Student: The target is bacterial CDP-paratose 2-epimerase: MSENESIEIGNKINIYNNGLWSYKLETEQLIKSNIKKVFDFYATPKNLNLITPPFLNFKILGNFIDTTAEGMEFTYKLKLHKIPVFWKSRIEQWDPPNKFVDKQLFGPYLKWHHYHFFEAVGDLTKVIDIVYYTVPGGALIHKLFVKKDLINIFNYRKKSLDNIFN

The starting minibinder is: MSELERLFRRFLILFGKLRDTPESDEAGRRRYRRQMRETLLEAAATAKAEGYDDADVNLADFIREIFERQ

Computed backbone of the complex, before any changes:
């Protein structure tokens, strides 16, 4: 199965142990669009709604401009298993069109550090997600709930991006 | 709603309450950590009864971490 093939064939989501209660998620996706357009899609905060599963009831709170920059902070409201959760993150690094990094300041994880990489591959863009995260409840909570939730969220994101850019 | 789902919801609520409890309120934080530990023990037992083979993994580590964070 070729990774250059169209969007109906999903890429793997890999999850590794990364220390006590800590994990590394990594995945990649090839998008049929140039790197500037793909990065600009991610740089528009309202577009997060388009790639977040509806069951999370995801909402970006407060007033924000339609651009992103290093040091900006965003607060989200969502539902995890019907429980309202607030999530605050900060853009730690902003290097368009190749990279940005966000970090949880407040939310459902003990730690959440999300690296986004963008690489041009001919006329296409390879998007790479790497997340370092620490789960309250360790391996038990990760195995029973968090791992499945993350796989579902990233698979939804991949399907949504395929629909948007194909 | 499955029993594991109920226990996870309870765990999320307790974690949120712990995060909202000031560090100066050590007694309150200890109560929420205890309730979280009890919830995890119940979840491990429920998961084992439902056939999950890794349900008991790292529970001791979680309890140790909560205790050492006092």
């Amino acid at each position: 199965m070729s990774e250059n093939e169209s969007i109906e064939i999903g890429n793997k989501i890999n999850i590794y142990n990364n220390g006590l209660w800590s994990y590394k998620l990594e995945t990649e996706q090839l998008i049929k669009s140039n790197i500037k357009k793909v990065f600009d899609f991610y740089a528009t905060p309202k577009n997060l709604n388009l790639i977040t599963p509806p069951f999370l009831n995801f909402k970006i709170l407060g007033n924000f401009i339609d651009t992103t920059a290093e040091g900006m902070e965003f607060t989200y409201k969502l539902k995890l298993h019907k429980i309202p959760v607030f999530w605050k993150s900060r853009i730690e690094q902003w290097d368009p069109p190749n990279k940005f990094v966000d970090k949880q300041l407040f939310g459902p994880y003990l730690k959440w550090h999300h690296y986004h990489f963008f690489e041009a591959v001919g006329d296409l863009t390879k998007v790479i997600d790497i997340v370092y995260y620490t789960v309250p409840g360790g391996a038990l909570i990760h195995k029973l709930f968090v791992k499945k939730d993350l796989i579902n969220i990233f698979n939804y994101r991949k399907k949504s991006l395929d629909n948007i850019f194909n | 709603m499955s029993e594991l789902e109920r226990l996870f919801r309870r765990f999320l609520i307790l974690f949120g309450k712990l995060r909202d409890t000031p560090e100066s309120d050590e007694a309150g934080r200890r109560r929420y950590r205890r309730q979280m530990r009890e919830t995890l023990l119940e979840a491990a037992a429920t998961a084992k009864a439902e056939g999950y083979d890794d349900a008991d993994v790292n529970l001791a580590d979680f309890i140790r971490e909560i205790f050492e964070r006092q």

Tutor: All structures and outcomes here are computed predictions, with no measurements behind them.

Student: The first round changes binder Phe8, which touches target His81, Ile141 and Phe145, to Tyr. Is predicted binding better or worse?

Tutor: Better, so this becomes the template, the design we build on. Tyr8 keeps the same neighbours. Its hydroxyl may suit a partly polar site, though the contacts don't explain the gain.

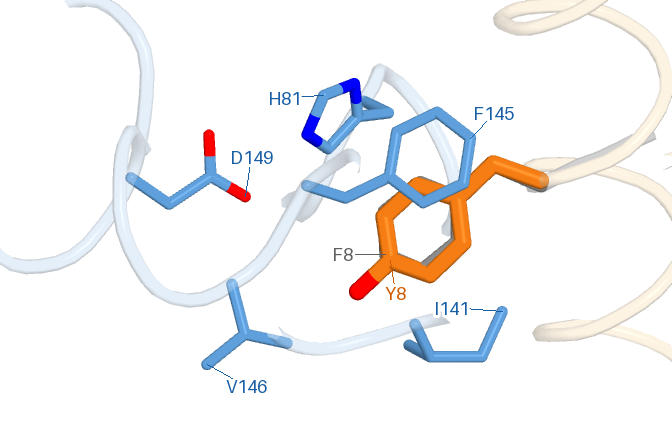
Phe8 to Tyr, with the old side chain gray, the new one orange, and target residues including His81, Ile141 and Phe145 blue. Each close-up shows one of several predicted models, with close polar atoms joined by dashes; the text counts only contacts that most of the models share.

Student: Binder Leu12 rests against target Leu80 and Ile83. Is Leu12 to Phe predicted to bind more strongly?

Tutor: No, it appears far weaker, so Leu12 stays. The variant has no reliable placement, leaving its contacts unknown. The ring may be too bulky for this hydrophobic patch.

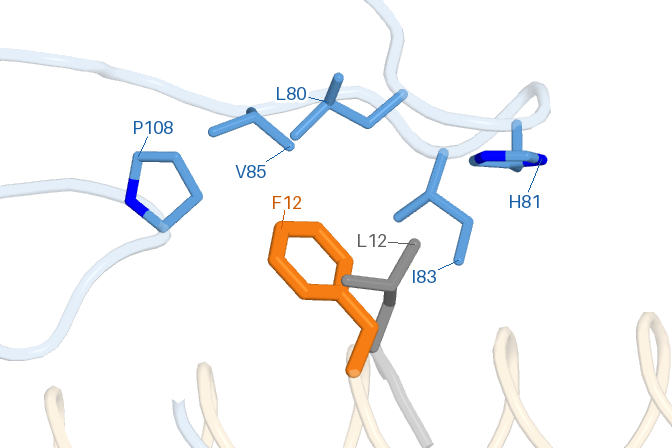
Leu12 to Phe beside target Leu80 and Ile83.

Student: Binder Leu4 touches target Leu144 and Phe145, while Arg9 meets target Lys82 and Ile83 and hydrogen-bonds to the His81 backbone. How would you classify Leu4 to His with Arg9 to Gln?

Tutor: Detrimental, as modelled. His4 keeps its neighbours and Gln9 loses only Lys82, but binder Leu40 and Ala47 part from target Leu140 and Leu144. Histidine may be too polar here, although either substitution could be responsible.

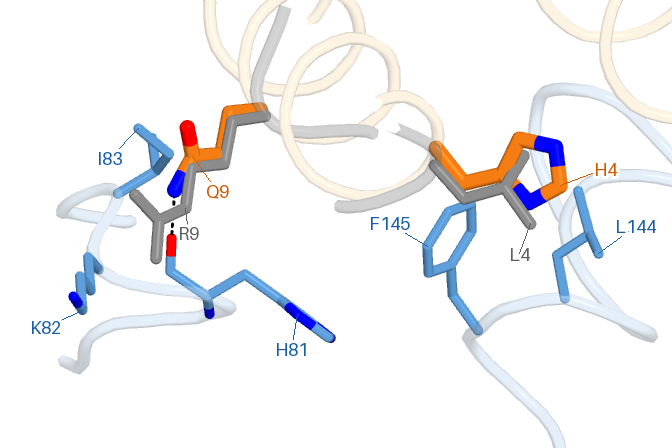
Leu4 to His and Arg9 to Gln near target His81, Lys82, Ile83, Leu144 and Phe145.

Student: Binder Glu5 lies against target His81 and hydrogen-bonds to it, and Ala44 grazes target Leu140. Would Glu5 to Asp with Ala44 to Lys compromise the hold?

Tutor: Yes, it is predicted to loosen. Asp5 keeps only the hydrogen bond, and Lys44 remains marginal. Binder Met1 reaches target Lys82, while Arg9 loses that contact and its His81 bond. Aspartate may be too short, but its effect isn't isolated.

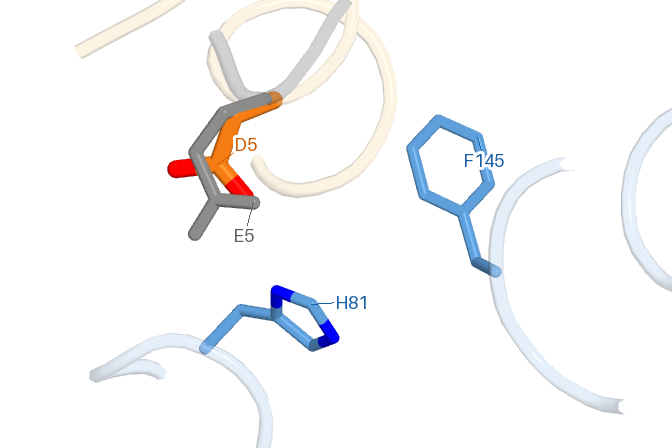
Glu5 to Asp beside target His81 and Phe145.

Student: Binder Phe62 sits against target Trp21 and Gly137. If I order Phe62 to Asp, should I expect better or worse binding?

Tutor: Better; predicted binding improves, and the template takes Asp62. It still touches Trp21 and now hydrogen-bonds to it, suggesting that this site rewards a polar partner.

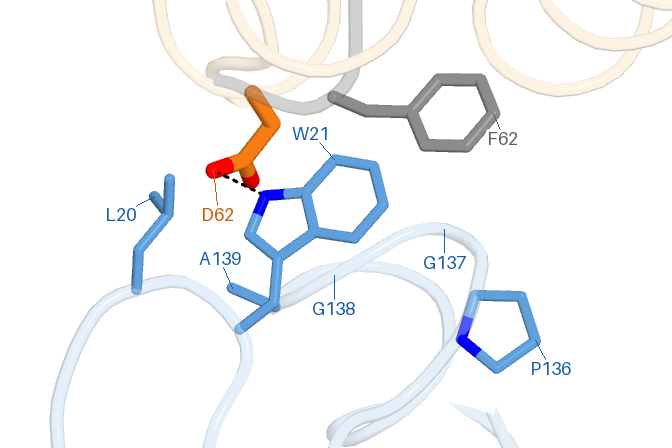
Phe62 to Asp near target Trp21, Gly137, Gly138 and Ala139.

Student: Binder Leu4 contacts target Leu144 and Phe145. Is Leu4 to Lys predicted to strengthen binding?

Tutor: No, it appears to weaken it. Lys4 retains only Phe145, and binder Asp62 shifts its packing from target Trp21 to Ala139. A charge probably suits this greasy patch poorly.

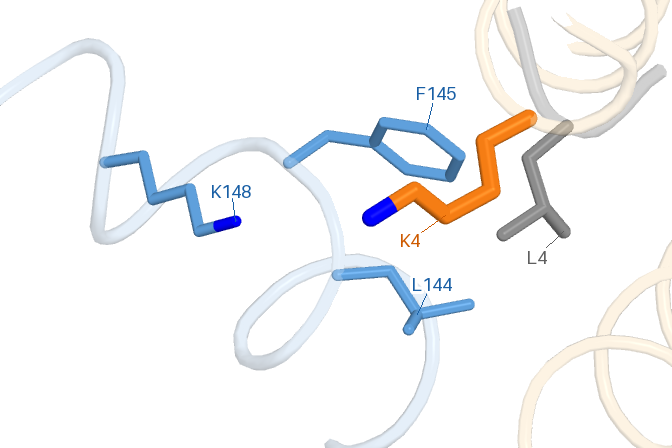
Leu4 to Lys near target Leu144, Phe145 and Lys148.

Student: Binder Glu65 leans on target Leu20. Is Glu65 to Ile enhancing, neutral or detrimental?

Tutor: Neutral in the prediction, so Glu65 stays. Ile65 only brushes target Trp21, and binder Asp62 stops packing against that ring. The added hydrophobic surface seems to find little to cover.

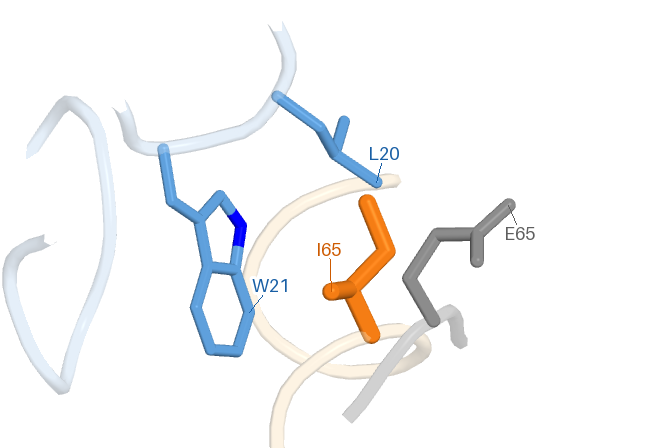
Glu65 to Ile beside target Leu20 and Trp21.

Student: Asp54, in a binder loop, has no lasting target contact. Would Asp54 to Leu compromise the hold?

Tutor: Unlikely; the modelled hold tightens, and Leu54 joins the template. It reaches target Leu140, plausibly burying more hydrophobic surface. Binder Asp53 gains a backbone hydrogen bond to target Lys143 and Val57 meets target Ala139, although Leu4 loses target Leu144.

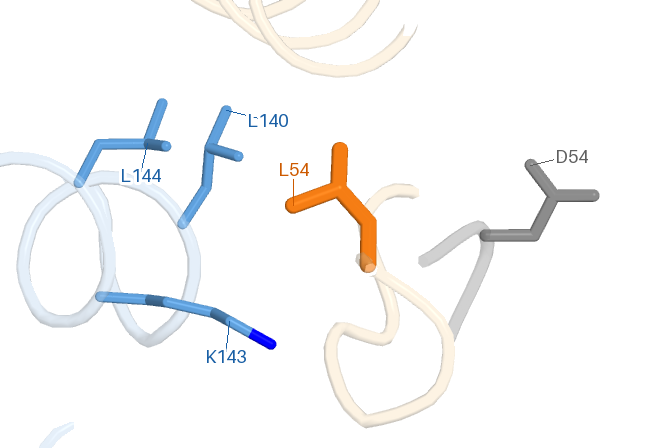
Asp54 to Leu near target Leu140, Lys143 and Leu144.

Student: Binder Arg9 touches target Lys82 and Ile83 and bonds to the His81 backbone, while Phe11 covers target Pro136, Gly137 and Ile141. Is Arg9 to Gln with Phe11 to Trp better or worse?

Tutor: Better by prediction, and both carry forward. Trp11 keeps those contacts and adds a hydrogen bond to the Pro136 backbone, while Gln9 gives up only Lys82. Binder Gln70 gains Pro136, and binder Leu40 loses Gly137. The new bond may help, as may removing a positive charge near lysine.

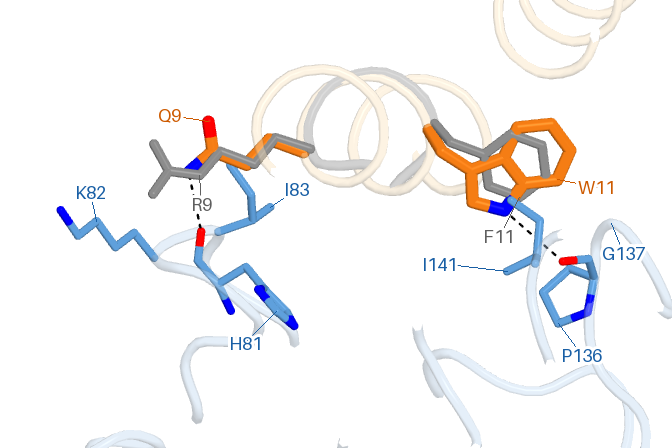
Arg9 to Gln and Phe11 to Trp near target His81, Lys82, Pro136 and Ile141.

Student: In the binder loop, Val57 touches target Ala139 and Leu140. Is Val57 to Leu predicted to bind more tightly?

Tutor: No, it appears weaker. Leu57 adds target Lys143, and binder Asp62 and Ile66 settle against target Trp21. However, binder Glu5, Ala44 and Asp62 lose packing against target His81, Leu140 and Gly137, respectively. The extra bulk may shift the binder.

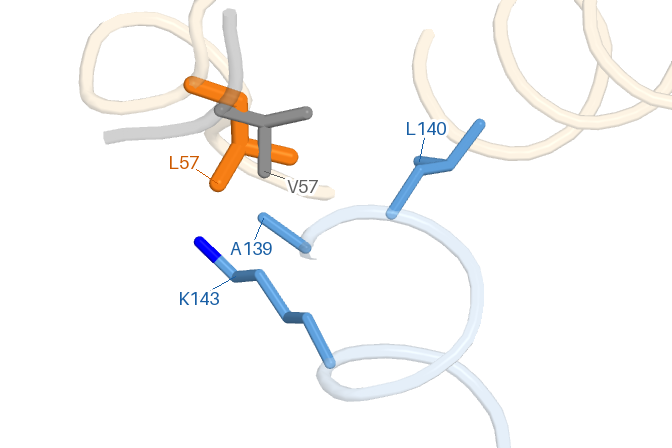
Val57 to Leu beside target Ala139, Leu140 and Lys143.

Student: Binder Arg19 lies against target Phe106 and hydrogen-bonds to the Gly107 backbone. How would you classify Arg19 to Tyr?

Tutor: Detrimental to computed affinity. Tyr19 loses the bond and hardly reaches Phe106, and binder Gln70 leaves target Pro136. A rigid ring probably cannot match arginine's flexible reach to the backbone.

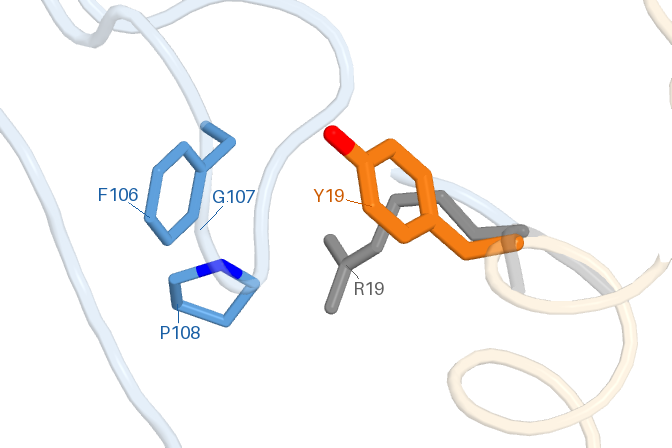
Arg19 to Tyr near target Phe106, Gly107 and Pro108.

Student: Binder Leu4 touches target Phe145. Asp62 now lies along target Gly137 to Ala139, hydrogen-bonding to target Trp21 and the Ala139 and Leu140 backbones. Would Leu4 to Ala with Asp62 to Glu compromise the hold?

Tutor: Yes, the predicted loss is large. Ala4 still touches Phe145. Glu62 keeps the backbone bonds but loses Gly137 and meets Trp21 without a hydrogen bond, while binder Gln70 loses target Pro136. Alanine may be too small, glutamate too long, or both.

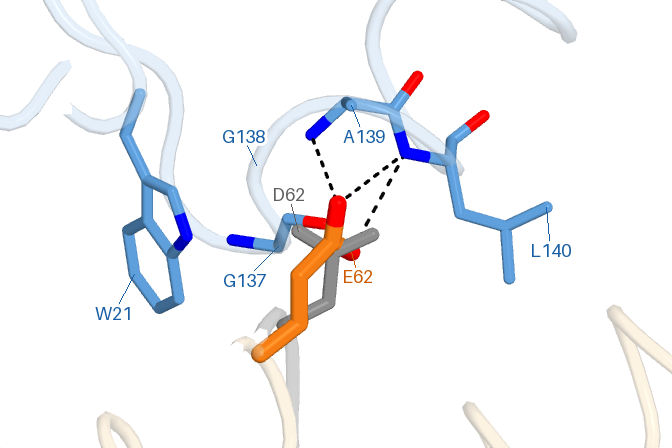
Asp62 to Glu near target Trp21, Gly137, Ala139 and Leu140.

Student: Ala43, on the binder's second helix, just skims target Leu140 and Leu144. Would ordering Ala43 to Lys give me a better or worse binder?

Tutor: Far worse; predicted binding drops sharply. Lys43 contacts target Ile141, Leu144 and Phe145, probably forcing a long, charged side chain among hydrophobic ones with nothing to balance its charge.

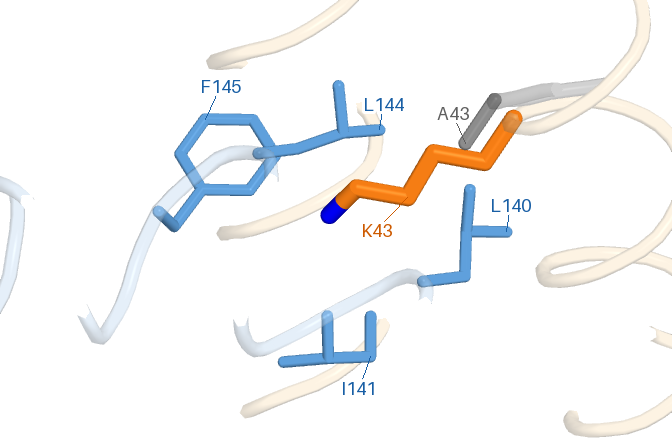
Ala43 to Lys near target Leu140, Ile141, Leu144 and Phe145.

Student: Binder Leu54 now rests on target Leu140 and Lys143. Is Leu54 to Tyr predicted to bind more strongly?

Tutor: No, more weakly. Tyr54 keeps only Leu140, which binder Ala44 no longer touches. Leucine's shape may fit here better than a broad ring with a polar tip.

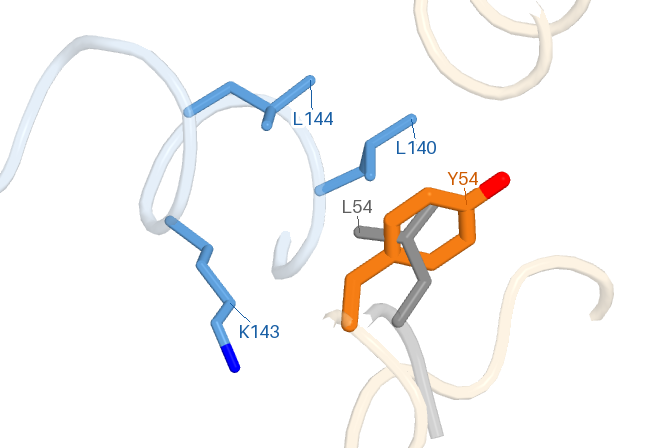
Leu54 to Tyr beside target Leu140, Lys143 and Leu144.

Student: Binder Trp11 bonds to the target's Pro136 backbone and covers Pro136, Gly137 and Ile141. Glu65 now touches target Trp21 and bonds to the Gly137 backbone. Is Trp11 to Phe with Glu65 to Arg enhancing, neutral or detrimental?

Tutor: Detrimental, as computed. Phe11 keeps the packing and Arg65 touches target Leu20 and Trp21, but both hydrogen bonds vanish, and either loss could matter. Binder Asp62 and Gln70 also lose Gly137 and Pro136, respectively.

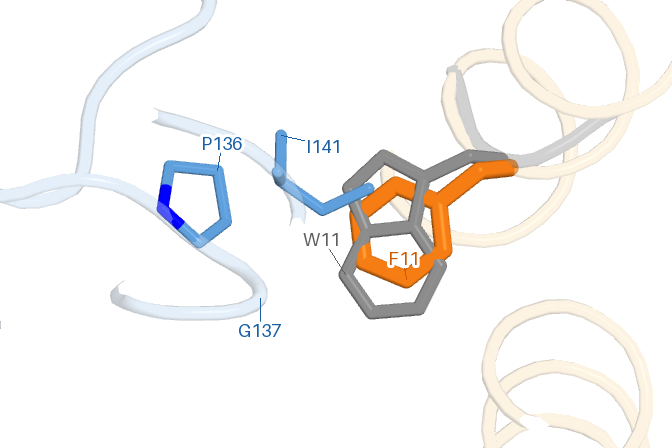
Trp11 to Phe beside target Pro136, Gly137 and Ile141.

Student: Starting from those same Trp11 contacts, would Trp11 to His compromise the hold?

Tutor: Unlikely; the predicted hold is about the same, and Trp11 stays. His11 packs only against target Ile141 but keeps the Pro136 bond, suggesting that a ring NH matters more than ring size. Binder Val57 gains target Lys143, while Glu5 loses packing against target His81.

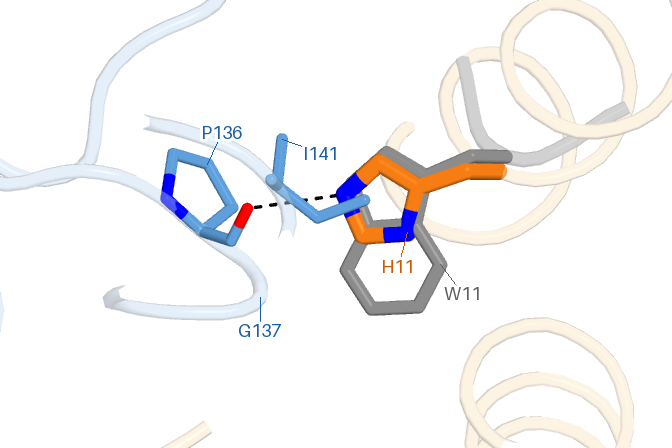
Trp11 to His beside target Pro136, Gly137 and Ile141.

Student: Binder Asp56 sits against target Lys143 and forms a salt bridge with it. Is Asp56 to Glu better or worse?

Tutor: Neither; predicted binding is similar, so Asp56 stays. Glu56 loses the packing but keeps the bridge, so charge may be what counts. Binder Asp61 gains a backbone hydrogen bond to target Trp21 as Asp62 loses its bond there, and Glu65 meets target Pro136.

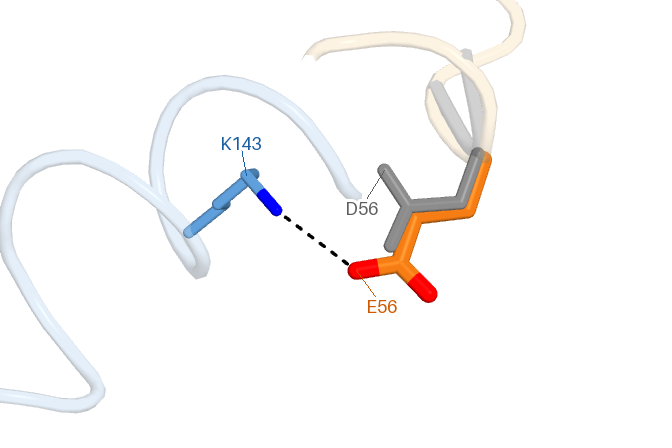
Asp56 to Glu beside target Lys143.

Student: Which design ranks best overall?

Tutor: The template carrying Phe8 to Tyr, Arg9 to Gln, Phe11 to Trp, Asp54 to Leu and Phe62 to Asp. It has a confidently modelled interface and is predicted to bind far better than the start: MSELERLYQRWLILFGKLRDTPESDEAGRRRYRRQMRETLLEAAATAKAEGYDLADVNLADDIREIFERQ

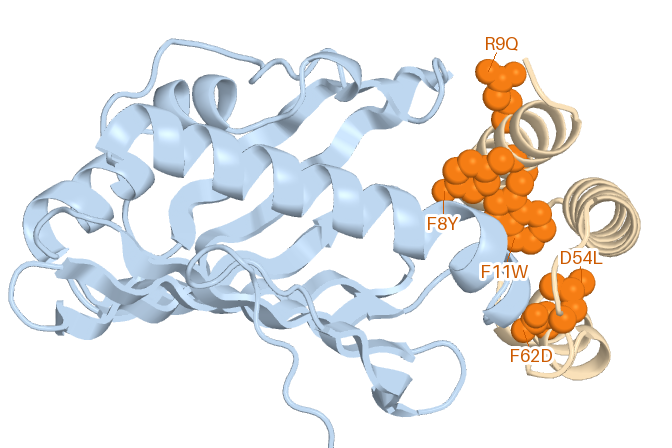
The final complex, with the target pale blue, the binder pale orange and side chains that differ from the start as orange spheres.

Student: What does this target want from a binder?

Tutor: The predictions favor well-fitted hydrophobic side chains: binder Leu4 and Tyr8 against target Phe145, Leu12 against target Leu80 and Ile83, and Leu54 and Val57 against target Leu140.

Around these, they favor precisely placed polar groups. Trp or His at binder position 11 bonds to the target's Pro136 backbone, Arg19 to its Gly107 backbone, and Asp62 to its Trp21 and the Ala139 and Leu140 backbones. Binder Glu5 and Gln9 engage target His81, though neither is tested alone, and either acidic residue at 56 pairs with target Lys143.

They disfavor lysine at binder positions 4 and 43, bulkier replacements at 12, 54 and 57, and substitutions that give up hydrogen bonds to the target's backbone.